# Shaping a nanobody against a bacterial Roadblock/LAMTOR2 protein

This site on a bacterial Roadblock/LAMTOR2 domain-containing protein combines acidic helices with an exposed strand edge. A binder has to cover carboxylates and backbone groups while compensating them for the water they lose. All structures and binding outcomes here come from computation, not measurement.

Target: MYDEVHEILYELDRSKGVLGSLVVSEDGMLIASDLKVDMDEEVVAALGATIVRRFREALSRIGGDPFIEGFIEASGGNLLFSQAGPNVLIVLTERGINIGFARLKIEEARRKIEEVLK

Starting nanobody: QVQLVESGGGLAKPGGSLRLSCVATGTDFPILVSGWYRQAPGKDRELVAEITSRGRINYADSVKGRFTISRDDAKNAVYLQMSDLKSEDTAVYYCNIDLIIPGRSGSVIRPYWGQGTRVTVSS

Co-folded model of the target and the binder:
């Protein structure tokens, strides 16, 4: 199990401009990560989980639609969030990457992760 | 301490063969990916070949059909059989492994690199 999820992250992270990825549980616990930058994986996981929880709360207040994905653009890069069953796939990218292509690769990884971790 | 020990580099003639070896010591953690990268003078480091624990292999276009990567998990070793060597294969070759290491609540992929072994192909 751990090598299958990690292989999915490894393949995703080979995409040009991807700085790494993580899979986080609905409780905010790190399940797996592959970060190519010097960042604390547990801190990134906890922050990402907090952000997704805030998105879910906001959506609940305005109509209750389930969270599917999110995108944050900052001067140093991008954070992409994608729901994978009860878990969340978080991807860090460089600024200026082809977002359309990145989202296609992320959707492919999301589906595989959801299937492996059902 | 995880250490990668590379061997098998050296001088070869065009059309010749070399076999690179890399052994990882100081770890019992599983190796997710093993690979070889190379860097020629004045150029960026490039992937040559990699092999995953599930057996997926990827080669650079420039070496397909000439180089073969393999791994021996019992020895924590990865090999690169280089055949039909060309002058453009001259470079420092670096072993890379990615380990799956336990974190506080999950597991992480952590890369490790060897010091490099020089391959020179000249007539």
């Amino acid at each position: 199990m751990y090598d299958e999820v990690h292989e999915i992250l490894y393949e995703l992270d080979r995409s040009k401009g991807v700085l790494g990825s993580l899979v986080v549980s609905e409780d905010g616990m790190l399940i797996a990560s592959d970060l190519k930058v010097d960042m604390d994986e547990e801190v990134v996981a906890a922050l990402g989980a907090t952000i997704v929880r805030r998105f879910r709360e906001a959506l609940s207040r305005i109509g209750g639609d389930p969270f599917i994905e999110g995108f944050i653009e900052a001067s140093g890069g991008n954070l992409l969030f994608s729901q994978a069953g009860p878990n969340v796939l978080i991807v860090l990218t460089e600024r200026g990457i082809n977002i359309g292509f990145a989202r296609l690769k992320i959707e492919e990884a999301r589906r595989k992760i959801e299937e492996v971790l059902k | 301490q995880v250490q990668l020990v590379e061997s098998g580099g050296g001088l070869a003639k065009p059309g010749g063969s070399l076999r690179l070896s890399c052994v990882a010591t100081g770890t019992d953690f599983p190796i997710l990916v093993s690979g070889w990268y190379r860097q020629a003078p004045g150029k960026d480091r490039e992937l040559v070949a990699e092999i995953t624990s599930r057996g997926r292999i990827n080669y650079a276009d420039s070496v397909k059909g000439r180089f073969t990567i393999s791994r021996d998990d019992a020895k924590n070793a990865v090999y690169l059989q280089m055949s039909d060597l060309k002058s453009e294969d001259t470079a420092v070759y670096y072993c890379n492994i990615d380990l799956i290491i336990p974190g506080r609540s999950g597991s992480v992929i952590r890369p490790y690199w060897g010091q490099g072994t020089r391959v020179t192909v000249s007539s």

Numbering is sequential along each chain, without an antibody scheme. Initially, CDR1 and CDR2 face the target helix bearing His6, Glu7 and Tyr10, while CDR3 follows the target backbone from Leu30 to Ser33 and reaches Glu42.

## 1. L32V

Binder Leu32, in CDR1, rests against target His6 and Glu7. With valine, the candidate is predicted to bind more weakly and has no reliable placement. The shorter, β-branched side chain may fit the helix poorly.

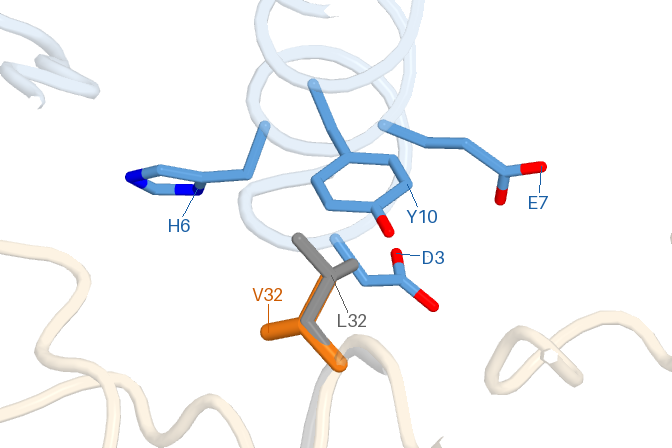
L32V overlaid on the earlier pose, with the old side chain gray, the new orange, and target Asp3, His6, Glu7 and Tyr10 blue. Dashes in these pictures mark polar contacts in a single prediction; a bond that most other predictions lack is treated as absent in the text.

## 2. S105K

In CDR3, binder Ser105 touches target Met29 and hydrogen-bonds to Glu42 and the Leu30 backbone. Lysine is predicted to be harmful. No dependable pose emerges, but this spot probably needs a compact hydroxyl more than a complementary charge.

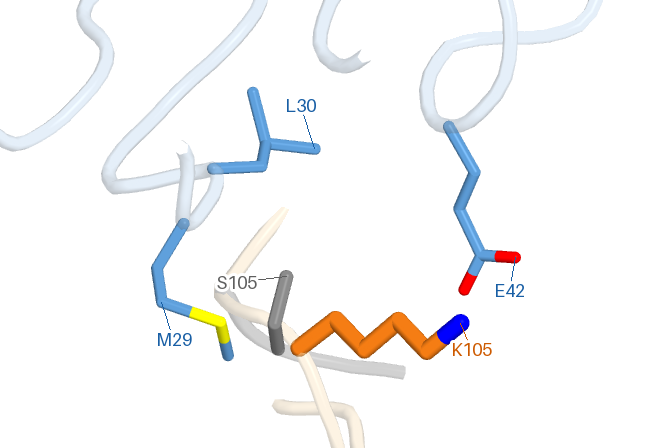
S105K beside target Met29, Leu30 and Glu42.

## 3. G106Q

Binder Gly106, next along CDR3, shares a backbone hydrogen bond with target Leu30. The calculation disfavors glutamine and leaves the pose uncertain. A side chain may crowd the target or restrict the loop's conformation.

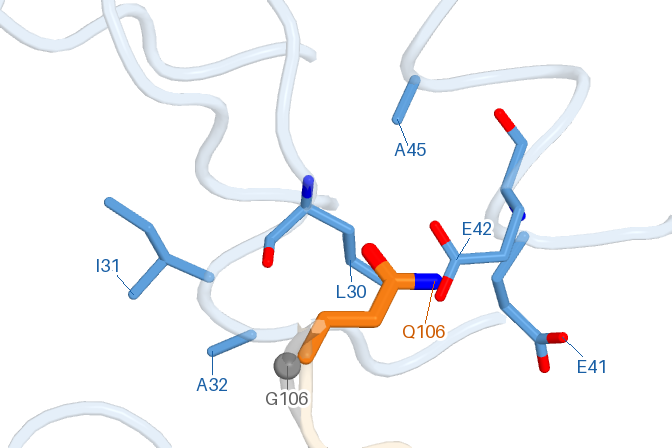
G106Q overlaid on the earlier pose, near target Leu30, Ile31 and Glu42.

## 4. R104K

Binder Arg104, in CDR3, forms a salt bridge with target Asp40 and contacts Glu42, partly through a backbone hydrogen bond. Lysine is predicted to be neutral, so arginine stays. The Glu42 contacts survive without the bridge, suggesting that it contributes little.

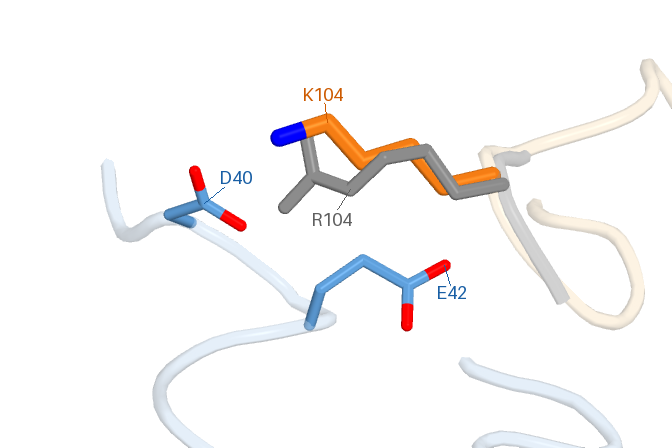
R104K with target Asp40 and Glu42.

## 5. R56K

From CDR2, binder Arg56 forms salt bridges with target Glu7 and Glu11. Lysine is predicted to be tolerated, without gain, and is not adopted. It pairs with Glu11 alone, which apparently suffices.

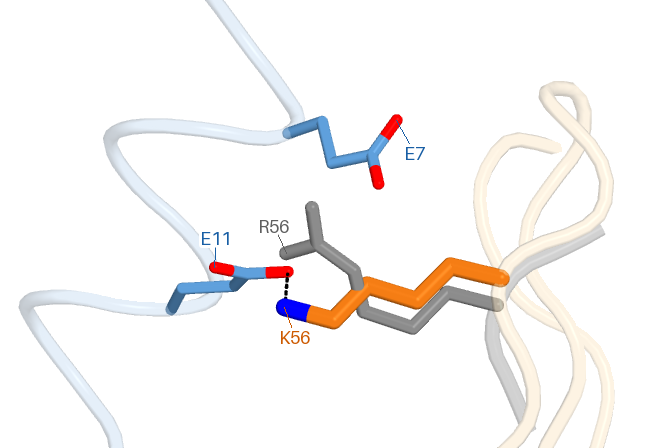
R56K facing target Glu7 and Glu11.

## 6. R56T

Threonine now replaces the same glutamate-bridging binder arginine. This substitution is predicted to be deleterious, and the docking is unresolved. Given the lysine result, the position probably needs positive charge, reach, or both.

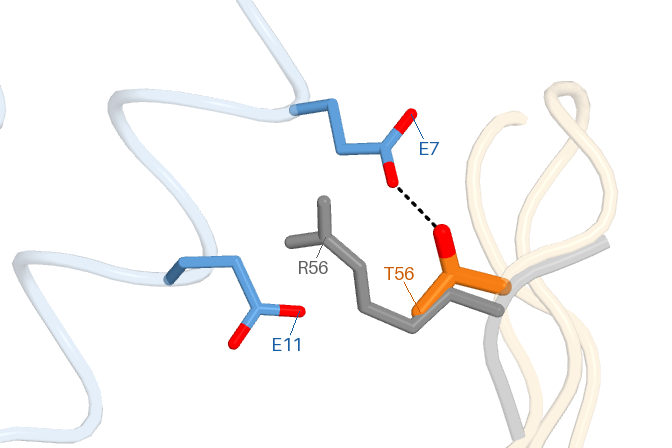
R56T facing target Glu7 and Glu11.

## 7. D98H

Binder Asp98, early in CDR3, only grazes target Tyr10. The histidine candidate is predicted to bind far more tightly and replaces the starting design as the running best.

Its ring lies against Tyr10, although binder Ser107 loses its backbone hydrogen bond to target His6. Better packing and removal of a negative charge near an acidic helix could both contribute.

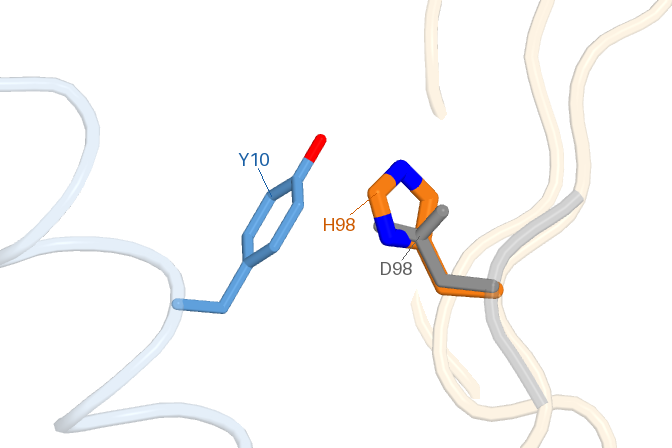
D98H next to target Tyr10.

## 8. S107Y

Binder Ser107, in CDR3, hydrogen-bonds to target His6 and pairs with the backbone of Ile31 and Ser33. Tyrosine is disfavored by the calculation.

The strand pairing persists, and His6 now meets the residue through packing and a backbone bond. However, binder Ser105 and Gly106 lose their hydrogen bonds to target Leu30, suggesting that the ring displaces the loop.

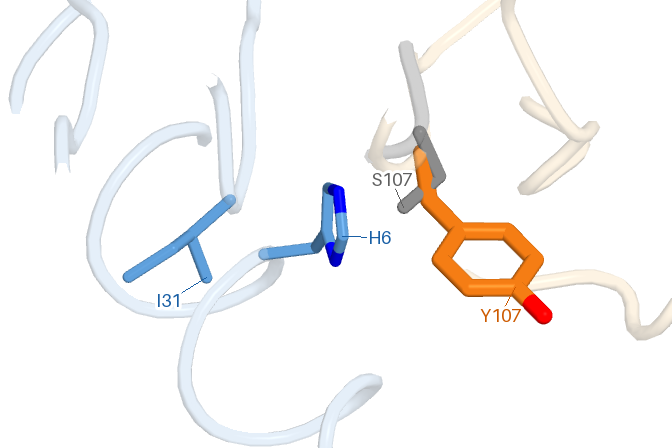
S107Y with target His6 and Ile31.

## 9. T52D

Binder Thr52, in CDR2, touches and hydrogen-bonds to target Glu7. Aspartate is predicted to be damaging. It brings a carboxylate up to Glu7, and repulsion likely outweighs a new hydrogen bond from binder Ser53 to that glutamate.

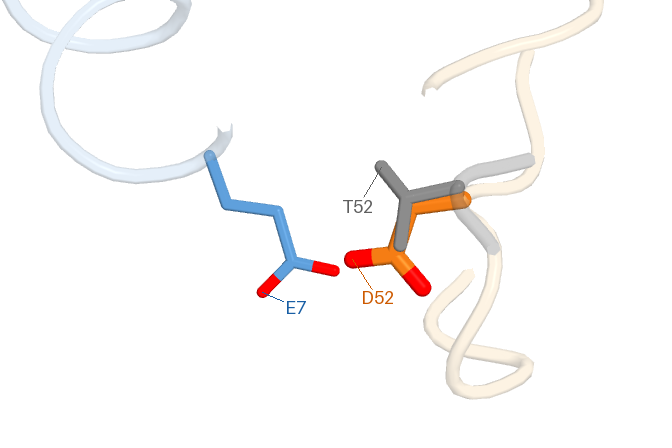
T52D beside target Glu7.

## 10. R104Y

In the running best, binder Arg104 leans on target Glu42 and bonds to it through the binder backbone. Tyrosine is predicted to be harmless but no improvement, so arginine remains. Only the packing survives, consistent with an undemanding position.

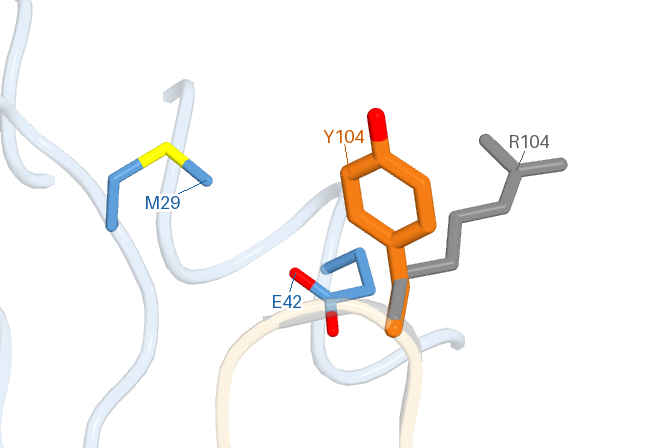
R104Y near target Met29 and Glu42.

## 11. G106N

Asparagine replaces binder Gly106, the backbone partner of target Leu30. This candidate is predicted to bind far more weakly.

Asn106 touches Leu30 without the backbone bond. Binder Arg104, Ser105 and Ser107 also lose hydrogen bonds, though Ser107 regains its backbone bond to target His6. As with glutamine, the loop seems unable to accommodate the side chain.

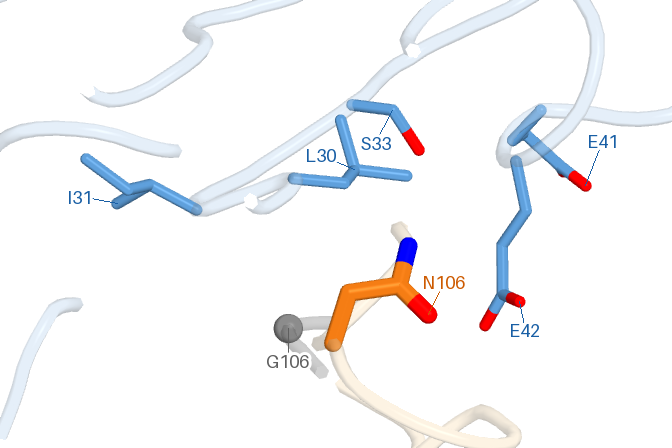
G106N among target Leu30, Ile31, Ser33 and Glu42.

## 12. G103V

Binder Gly103, in CDR3, makes only glancing contact with target Glu42. Valine is predicted to be beneficial and joins D98H in the running best. It merely brushes target Leu30 and Glu42, so contacts do not explain the gain; a stiffer loop is one possibility.

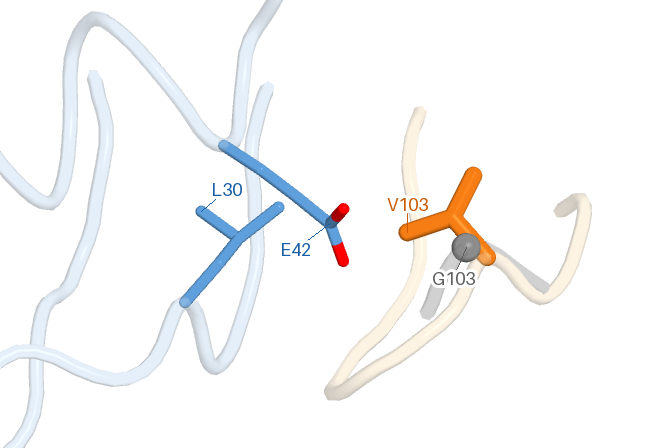
G103V near target Leu30 and Glu42.

## 13. L32K

Lysine takes the place of binder Leu32 against target His6 and Glu7. The calculation strongly disfavors it and finds no trustworthy pose. Despite the nearby acids, burying a charge at this packing position is probably costly.

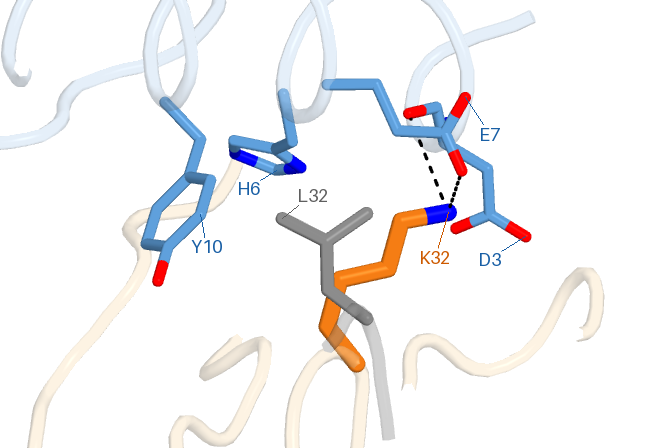
L32K with target Asp3, His6, Glu7 and Tyr10.

## 14. I109T

Binder Ile109, in CDR3, contacts target His6 and Asp34 and pairs with the Ser33 backbone. Threonine is predicted to be advantageous and is carried forward.

It preserves the His6 and Ser33 interactions and hydrogen-bonds to Asp34, which plausibly prefers a hydroxyl to hydrocarbon. Elsewhere, binder Leu32 and Ser53 now engage target Asp3, and binder Ile100 reaches target Tyr2, so better seating may also contribute.

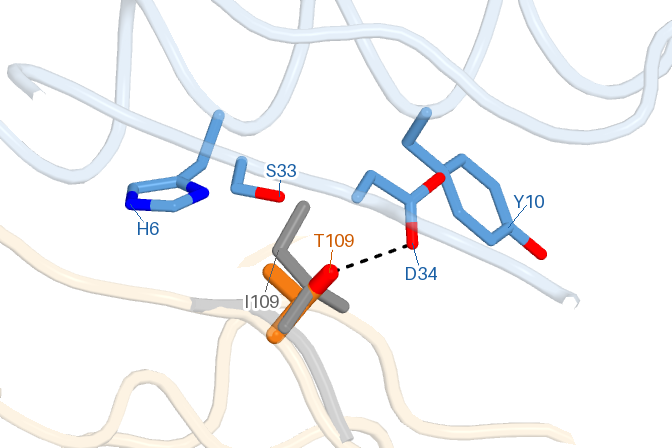
I109T with target His6, Tyr10, Ser33 and Asp34.

## 15. L32M

Binder Leu32 now covers target Asp3, His6 and Glu7. Methionine is predicted to be harmful.

Its contact shifts from Asp3 to target Tyr10, and binder Ile100 loses target Tyr2, while binder Arg104 gains a salt bridge to target Glu42. Leucine's shape seems to matter beyond its hydrophobicity.

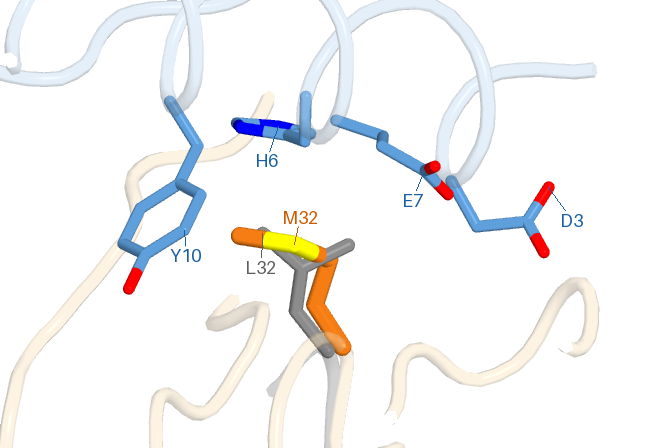
L32M against target Asp3, His6, Glu7 and Tyr10.

## 16. N58T

Binder Asn58, in CDR2, scarcely reaches target Glu11 and Arg14. Threonine is predicted to be neutral and is not retained. It makes no persistent contact, as suits a peripheral position. Binder Ile100 again loses target Tyr2, so that loss alone is unlikely to explain the methionine result.

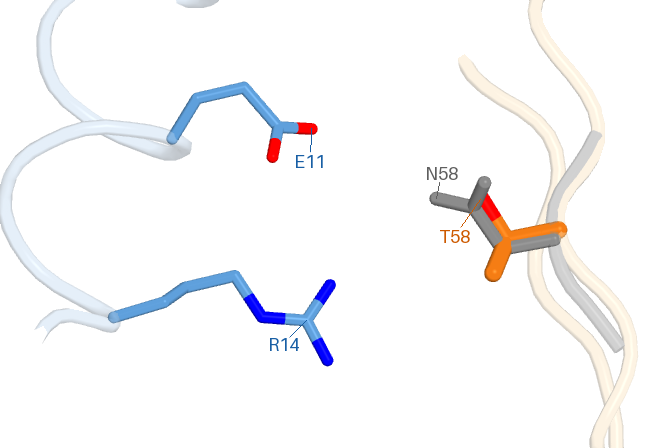
N58T near target Glu11 and Arg14.

## 17. S107Y

Tyrosine returns with G103V and I109T present, replacing a binder serine that touches and hydrogen-bonds to target His6 and pairs with Ile31 and Ser33. The candidate is predicted to bind more weakly.

Tyr107 keeps the pairing and contacts target Tyr2 and His6, while binder Val103 and Arg104 gain contacts with target Glu42. But binder Ile100 loses Tyr2, and binder Thr109 leaves His6 and trades its hydrogen bond to target Asp34 for packing. Again, bulk appears to unsettle the neighbors.

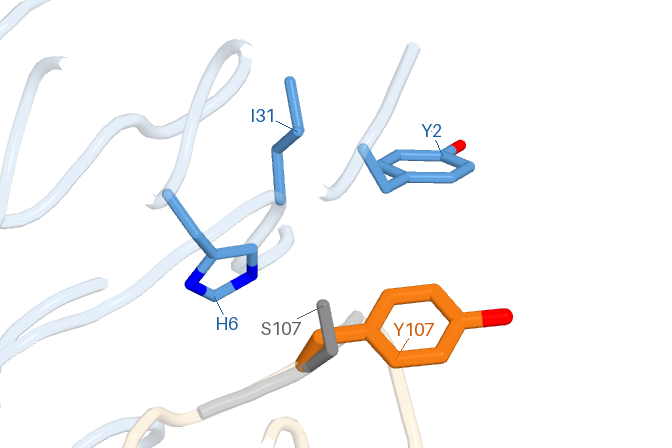
S107Y with target Tyr2, His6 and Ile31.

## 18. L32N

Asparagine puts a similarly sized polar group where binder Leu32 meets target Asp3, His6 and Glu7. The substitution is predicted to be deleterious.

Asn32 hydrogen-bonds to the His6 and Glu7 backbone but retains packing only with His6. Binder Ser53 and Thr109 lose their hydrogen bonds to target Asp3 and Asp34, respectively, with Thr109 bonding to His6 instead. The new polar contacts apparently cannot replace leucine's fit.

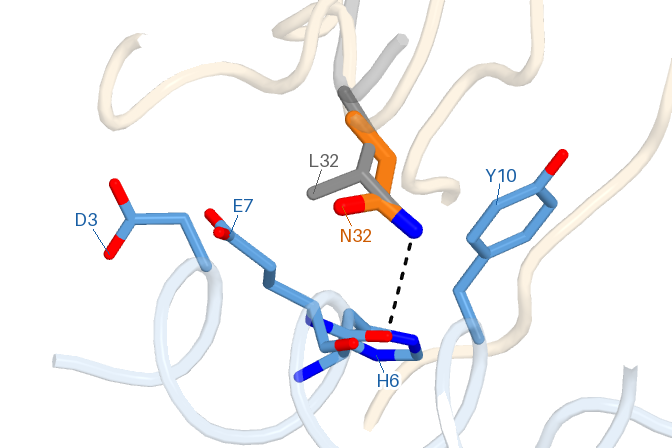
L32N beside target Asp3, His6, Glu7 and Tyr10.

## What this target wants

The overall best carries D98H, G103V and I109T. It is predicted to bind far more tightly than the start, with a confidently modelled interface.

Its sequence: QVQLVESGGGLAKPGGSLRLSCVATGTDFPILVSGWYRQAPGKDRELVAEITSRGRINYADSVKGRFTISRDDAKNAVYLQMSDLKSEDTAVYYCNIHLIIPVRSGSVTRPYWGQGTRVTVSS

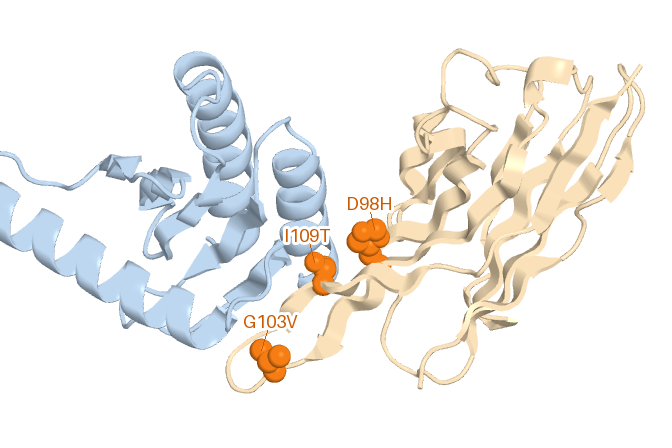
The whole complex, with the target pale blue, the binder pale orange, and the D98H, G103V and I109T side chains as orange spheres.

Against the target's first helix, the predictions favor leucine at binder position 32, histidine at 98 beside target Tyr10, threonine at 52 for target Glu7, and a long cation at 56. Along the strand edge and adjoining loop, they favor compact binder residues that preserve the hydrogen bonds: Ser105, Gly106, Ser107 and Thr109, whose hydroxyl meets target Asp34. Valine is preferred to glycine at binder position 103, while 58 and 104 tolerate the substitutions tried.

The predictions argue against a carboxylate at binder position 52 or 98, added bulk at 105 to 107, and lysine at 32. Acidic as this target is, positive charge appears useful only where the side chain also fits.